Engineer: The target is a bacterial acyltransferase: MVVGKDVYIDSSYGFAGFHSRQQPGLTLGESSGVYDRAAFVVGPLGRVNVGAFTVLNGTYIICDDRIDIGAHCLLSWGVVVTDNWCGERVSPAARRAALLATSKDPLRHPRATGGPRPVVIDDNVWVGFDSVILPGVRLGRGCIVGCKSVVYEDVPAYAVVAGDPARMIRGNLDPDDTDAARTTAIQDLTQLRRQS

The starting design is a 78-residue minibinder: MTEEELKRYTAMSSDEILEDHRKNLAYVKARVAGAEPAVIAKFEDLVDNYPKFKANPYVPKEVLVLLMKEILEVKAKL

Backbone model:
């Protein structure tokens, strides 16, 4: 694990599922923050990168291969980022046998086997609370994901998306005025959510 | 945790830190029954997670130091 200068981590609780054998399995960039028991559930082959000045507020990171989060991102409370689904369905008998075989292993992982697909979150991305970023998704630079959204597909740079499945609400915003664009998009998403 | 304590634990091996976790958790267990409910709840969380960290030989030392800070914070509130 590599921890940059002035990184804040509020609790060890979020690392109870951290099983990466990679060197490093987690990188936290300068002045990034892990708040409100944000969790890193990382398998033996998993690698997670978090860029500088990124905030994880109660975010749940599930990684079996690769999750890259850029700099200056805000991932809000209850956000799930995962590079892996549940894997293949197994028979009830096979599941029972697997659970019994691992019942006393404190390192047992409830994750099913599967083919992980890397997730990339570019710089300056804002993800609204309770949203889900699914395997293989790329969130383009400066994009905004509305609260309680499920993102199945790539989001273009500076796009605003919301819903399940997430759909474009607003196209490109001024790339040189990201703070104003974020404020406007949050207001739009708040209004849309009230109407739905 | 003081800067002196942080330096001490940062210099220790993971196995030495884990043994110090065990000792301090046992100390708190003997004394926590009359503590504030929030302190008891925090202690129970630390006890639940300790076997997971001990069983994982790849746990980052930074996480073990953070766990030690949390145990000492509970101990200070007894």

Where do they meet?

Analyst: The site covers the target's helical Ser12, Tyr13 and Phe15, along with loop residues including Met1, Ile9, Ala16, Phe18, Arg37, Pro106 and Leu107. The binder presents helices 3 and 4 and the loop between them. All structures and outcomes here are computed predictions, not measurements, and real binding may differ.

Engineer: Binder Leu66, on helix 4, rests against the target's Ile9, Ser11 and Ser12. Sort L66V into one of three bins: stronger binder, weaker binder, or no change.

Analyst: A much weaker binder, by prediction, with no reliable placement on the target. Valine is shorter and less suited to a helix, so it probably cannot fill leucine's place.

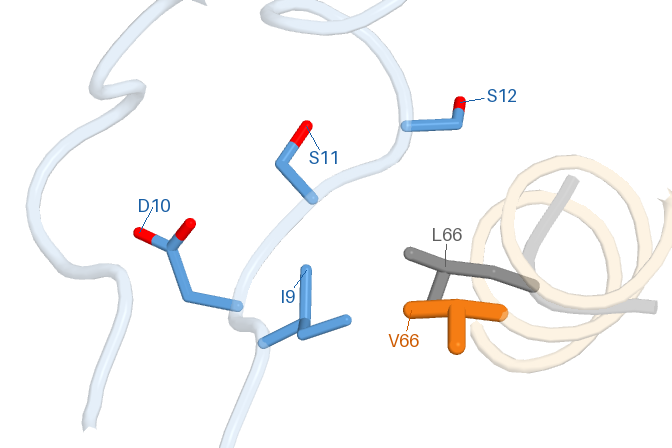
L66V overlaid on the parent pose, with the old side chain gray, the new one orange, and target Ile9, Ser11 and Ser12 blue. These views use one predicted model apiece and draw its polar contacts as dashes; the discussion ignores those that don't recur across predictions.

Engineer: Asn56, in the binder's loop, hydrogen-bonds to the backbone of target Phe18 and touches Leu107. What is the expected outcome of N56W?

Analyst: Probably greatly diminished binding. No convincing complex emerges. Tryptophan replaces a small amide with a bulky ring system that is unlikely to reproduce the backbone bond.

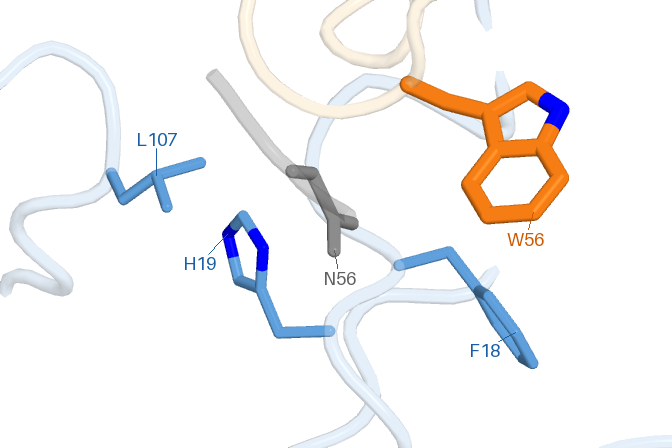
N56W overlaid on the parent pose, near target Phe18, His19 and Leu107.

Engineer: Lys52, on binder helix 3, only grazes the target's Ala16, Pro106 and Leu107. Rate K52L: helps, hurts, or neutral?

Analyst: It is predicted to hurt badly, leaving the binder's position uncertain. Such light contacts do not explain so large a loss.

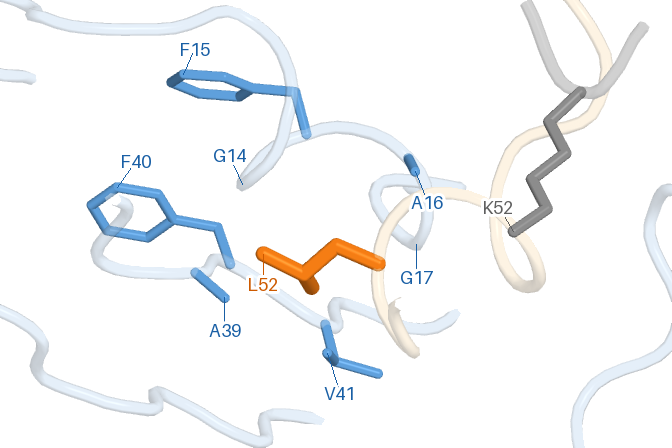
K52L overlaid on the parent pose, near target Phe15, Ala16 and Phe40.

Engineer: Binder Asp45, also on helix 3, forms a salt bridge with target Arg37. Can the D45N mutant out-bind the parent sequence?

Analyst: No, it is predicted to fall far short, with no dependable bound arrangement. Asparagine keeps the size but removes the charge, which suggests that the attraction to Arg37 matters.

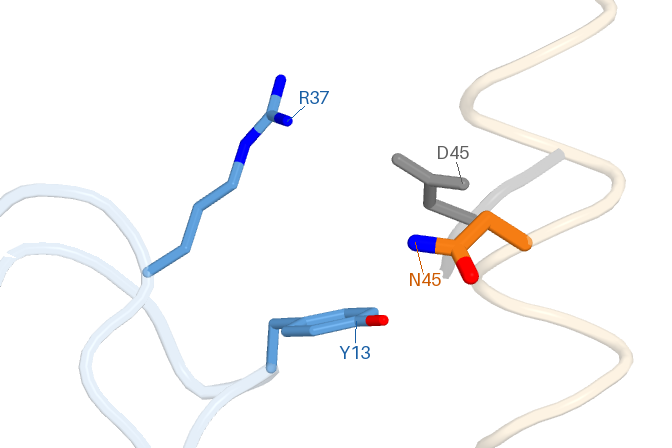
D45N with target Tyr13 and Arg37.

Engineer: Asn49, on binder helix 3, brushes target Tyr13 and Ala16. Does N49L give a stronger binder, a weaker one, or no change?

Analyst: A stronger binder in the prediction, so this mutant becomes the parent sequence. Leu49 nestles against target Ser12, Tyr13 and Ala16. Binder Asp45 gains contact with Tyr13, while binder Phe53 loses Ala16. Leucine probably fills a partly nonpolar patch that asparagine leaves loosely covered.

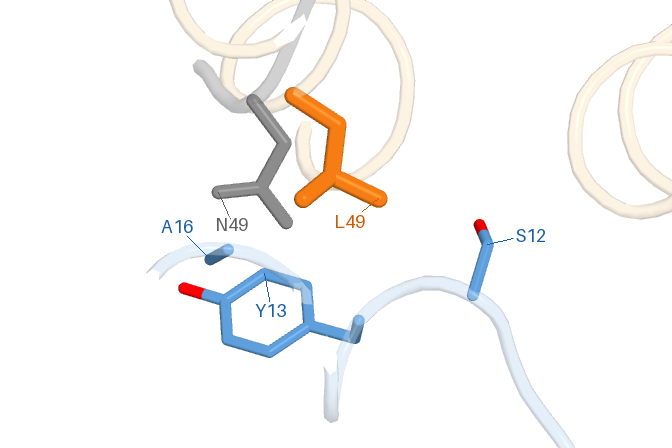
N49L with target Ser12, Tyr13 and Ala16.

Engineer: In this parent sequence, binder Asn56 hydrogen-bonds to target His19 as well as the Phe18 backbone. What should we expect from N56Y?

Analyst: Probably much poorer binding, and the model offers no trustworthy placement. Tyrosine can form hydrogen bonds, but its hydroxyl likely sits too far out to replace the amide.

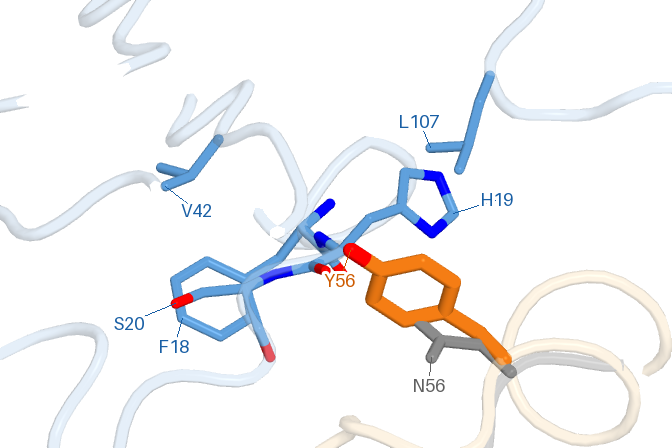
N56Y overlaid on the parent pose, near target Phe18, His19 and Leu107.

Engineer: N56V swaps that same hydrogen-bonding amide for a small nonpolar group. Does it help, hurt, or stay neutral?

Analyst: It hurts predicted binding. Val56 lies against target His19 and Leu107, and binder Tyr58 also meets His19, but both hydrogen bonds disappear and binder Leu49 loses target Ala16. A small side chain seems to fit here, though its packing apparently cannot repay the lost bonds.

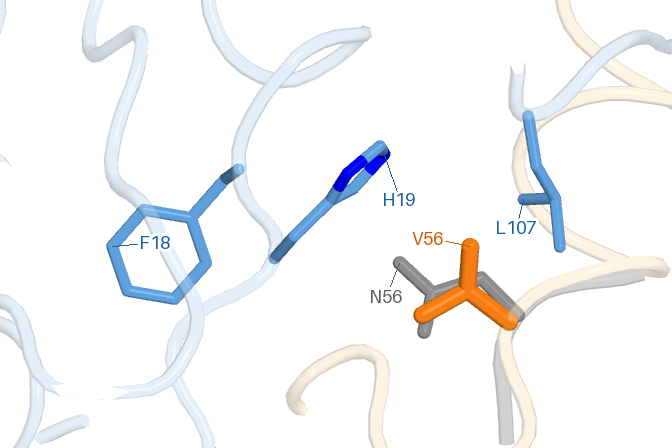
N56V with target Phe18, His19 and Leu107.

Engineer: Binder Leu49 sits against target Ser12, Tyr13 and Ala16. Can L49Y out-bind the parent sequence?

Analyst: No, its predicted binding falls short. Tyr49 keeps only Tyr13. Binder Phe53 regains target Ala16, and binder Asp45 loses Tyr13. The ring may be too large to settle where leucine does.

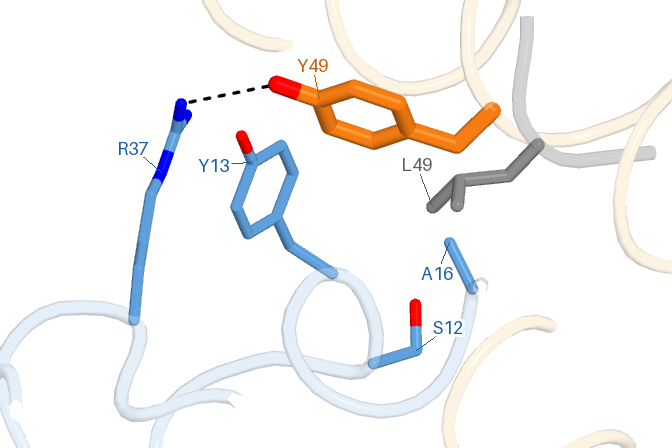
L49Y with target Ser12, Tyr13, Ala16 and Arg37.

Engineer: Thr10, on binder helix 1, makes no consistent contact with the target. Which bin takes T10S: stronger, weaker, or no change?

Analyst: No appreciable change is predicted, and the parent sequence keeps threonine. Serine also lacks a lasting contact, so the missing methyl group probably matters little.

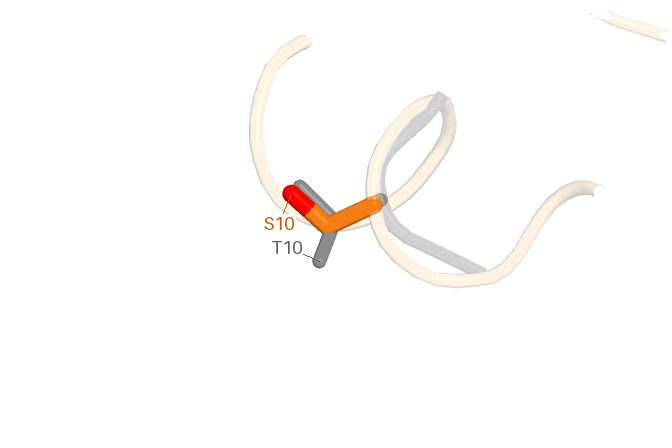
T10S, with no target residue close enough to be drawn.

Engineer: Glu62, on binder helix 4, lightly touches target Met1 and Val3. What is the expected outcome of E62T?

Analyst: Probably sharply diminished binding, with no well-defined complex. Those faint contacts do not account for it. One possibility is that threonine, which branches close to the backbone, unsettles the helix.

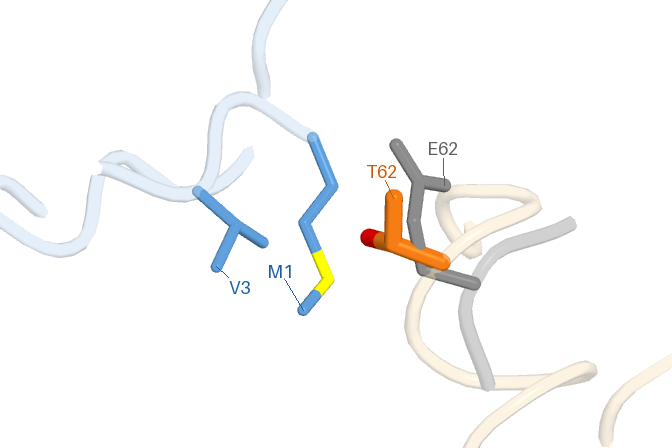
E62T overlaid on the parent pose, near target Met1 and Val3.

Engineer: L49F puts a purely nonpolar ring where binder Leu49 meets target Ser12, Tyr13 and Ala16. Helpful, harmful, or neutral?

Analyst: Very harmful to predicted binding. Phe49 reaches Tyr13 and Ala16 but loses Ser12. As with tyrosine, binder Phe53 gains Ala16 and binder Asp45 loses Tyr13. Being nonpolar seems insufficient without a suitable shape.

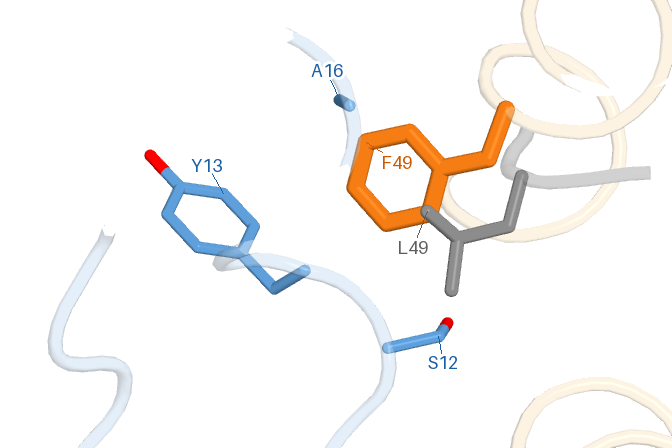
L49F with target Ser12, Tyr13 and Ala16.

Engineer: Binder Asp45 now leans on target Tyr13 while pairing with Arg37. Can D45L beat the parent sequence?

Analyst: No, it falls far behind in the prediction and finds no reliable docking position. Leucine could in principle lie against tyrosine, but like asparagine it cannot form the salt bridge, the likely common cause of both losses.

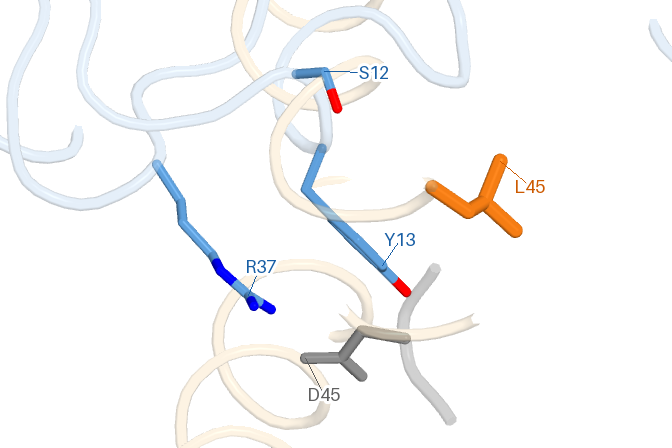
D45L overlaid on the parent pose, near target Ser12, Tyr13 and Arg37.

Engineer: Val59, in the binder's loop, has no persistent target contact. Is V59M stronger, weaker, or unchanged?

Analyst: Stronger, as modelled, and it joins N49L in the parent sequence. Met59 just reaches target Phe15 and Phe18. Its longer, flexible side chain may suit those aromatic rings, though the contacts are too light to explain the gain securely.

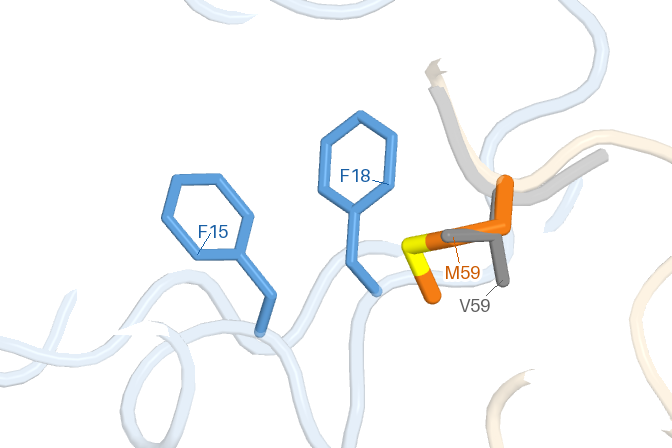
V59M with target Phe15 and Phe18.

Engineer: Leu67, on binder helix 4, skims target Ser12. What is expected of L67A?

Analyst: Probably improved binding, and the mutation is carried forward. Ala67 still only skims Ser12. Elsewhere, binder Leu49 firms up its contact with Ser12, binder Lys52 settles against target Pro106, and binder Leu66 loses target Ser11. Removing bulk may let the two helices seat differently, making the benefit indirect.

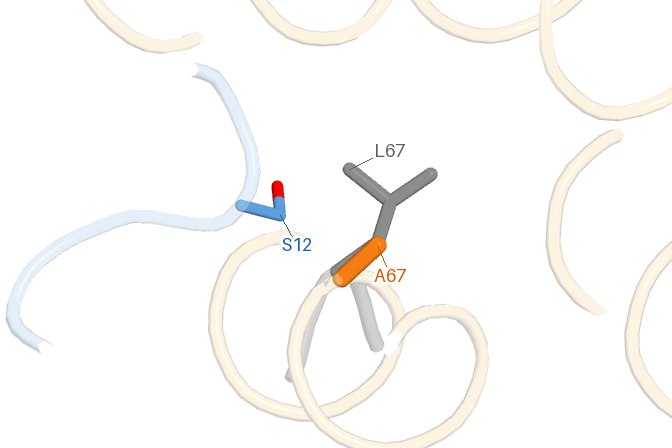
L67A with target Ser12.

Engineer: L49N restores asparagine where binder Leu49 contacts target Ser12, Tyr13 and Ala16. With Met59 and Ala67 present, does it help, hurt, or do neither?

Analyst: It is predicted to hurt. Asn49 makes only glancing contact with all three. Binder Met59 gains packing with target Phe15, and binder Leu66 and Glu70 gain interactions with target Ser11, but these apparently cannot replace leucine's fit.

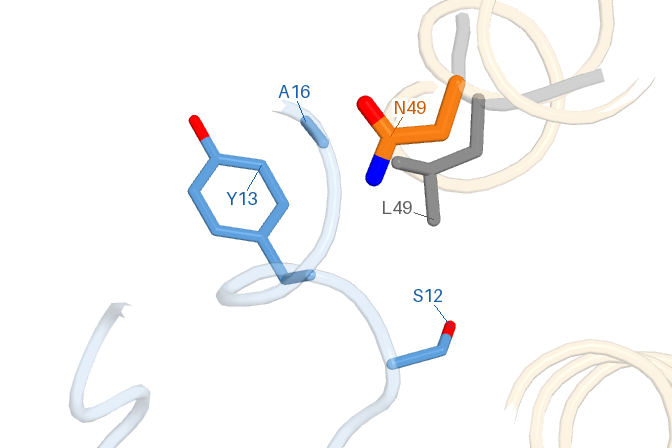
L49N with target Ser12, Tyr13 and Ala16.

Engineer: Binder Leu66 now rests on target Ile9 and Ser12. Can L66H out-bind the parent sequence?

Analyst: No, its computed binding is weaker. His66 retains both contacts and adds a hydrogen bond to the Ile9 backbone. Binder Asp48 and Val63 also pick up target Tyr13 and Met1, respectively. However, binder Phe53 loses target Ser12 and Phe15, which may cost more than the additions supply.

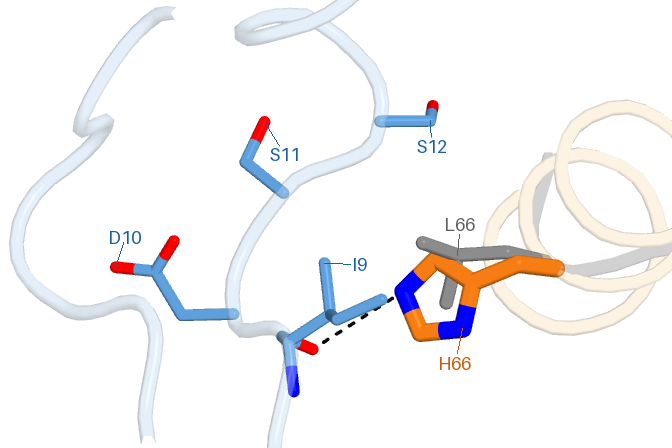
L66H with target Ile9, Asp10, Ser11 and Ser12.

Engineer: L49W brings tryptophan to binder Leu49's place against target Ser12, Tyr13 and Ala16. Stronger binder, weaker binder, or no change?

Analyst: A far weaker binder, by prediction. Trp49 contacts Tyr13 and Ala16 but not Ser12. Binder Leu66 and Glu70 gain interactions with target Ser11, while binder Phe53 loses target Phe15 and binder Glu62 loses target Met1. The large ring probably displaces neighbouring parts of the interface.

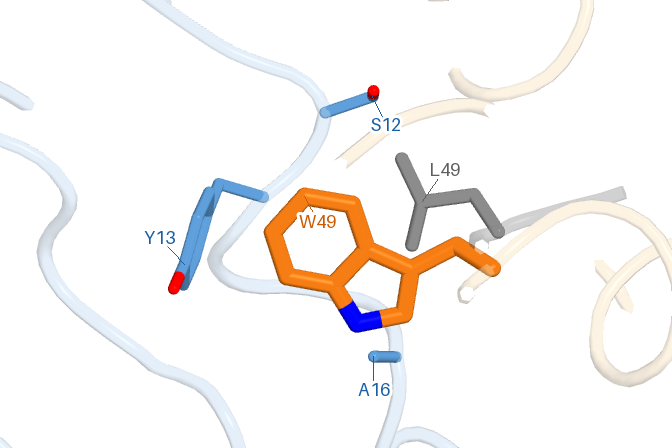
L49W with target Ser12, Tyr13 and Ala16.

Engineer: Binder Lys52 now lies against target Pro106. What outcome is expected from the charge reversal K52E?

Analyst: Probably diminished binding. Glu52 leaves Pro106 and merely brushes target Ala16. Binder Leu49, Phe53 and Ala55 lose target Ser12, Phe15 and Leu107, respectively, although binder Leu66 and Glu70 gain interactions with Ser11. Since leucine also fares poorly here, lysine's length, its positive charge, or both may matter.

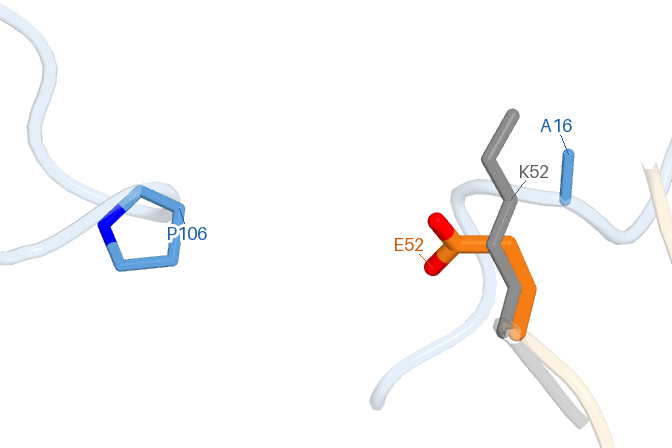
K52E with target Ala16 and Pro106.

Engineer: Which design comes out best overall?

Analyst: The one carrying N49L, V59M and L67A, which is predicted to bind far better than the start, with a confidently modelled interface: MTEEELKRYTAMSSDEILEDHRKNLAYVKARVAGAEPAVIAKFEDLVDLYPKFKANPYMPKEVLVLAMKEILEVKAKL

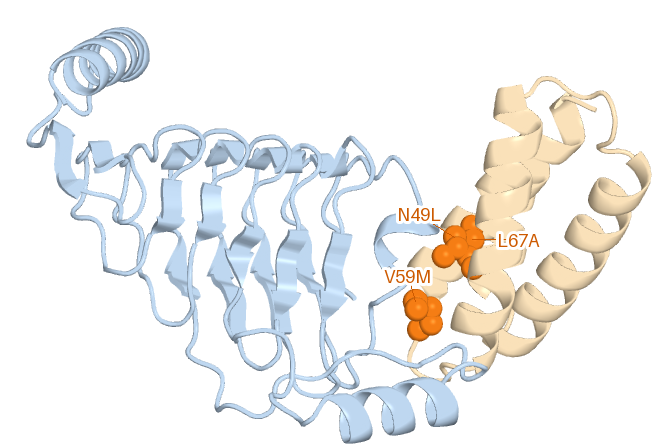
The whole final complex, with the target pale blue, the binder pale orange, and the side chains changed by N49L, V59M and L67A as orange spheres.

Engineer: What does this target want from a binder?

Analyst: The predictions favor closely fitted nonpolar side chains around the target's Ser12 to Ala16 stretch, with polar anchors nearby. That means leucine at binder position 49 against Ser12, Tyr13 and Ala16, and leucine at 66 against Ile9 and Ser12. The anchors are a negative charge at 45 for target Arg37 and a compact amide at 56 for the Phe18 backbone. The binder also does best with lysine at 52, methionine at 59, glutamate at 62 and a small alanine at 67, for less certain reasons.

Binder Phe53 and Val63 cover target Phe15, binder Pro60 meets Met1 and Phe18, and binder Glu70 hydrogen-bonds to Ser12, though no mutant tests these positions.

The predictions argue against aromatic rings at 49 or 56, asparagine at 49, valine at 56, a neutral residue at 45, leucine or glutamate at 52, threonine at 62, and valine or histidine at 66. They favor preserving the fit of the whole interface over adding a contact that disturbs its neighbours.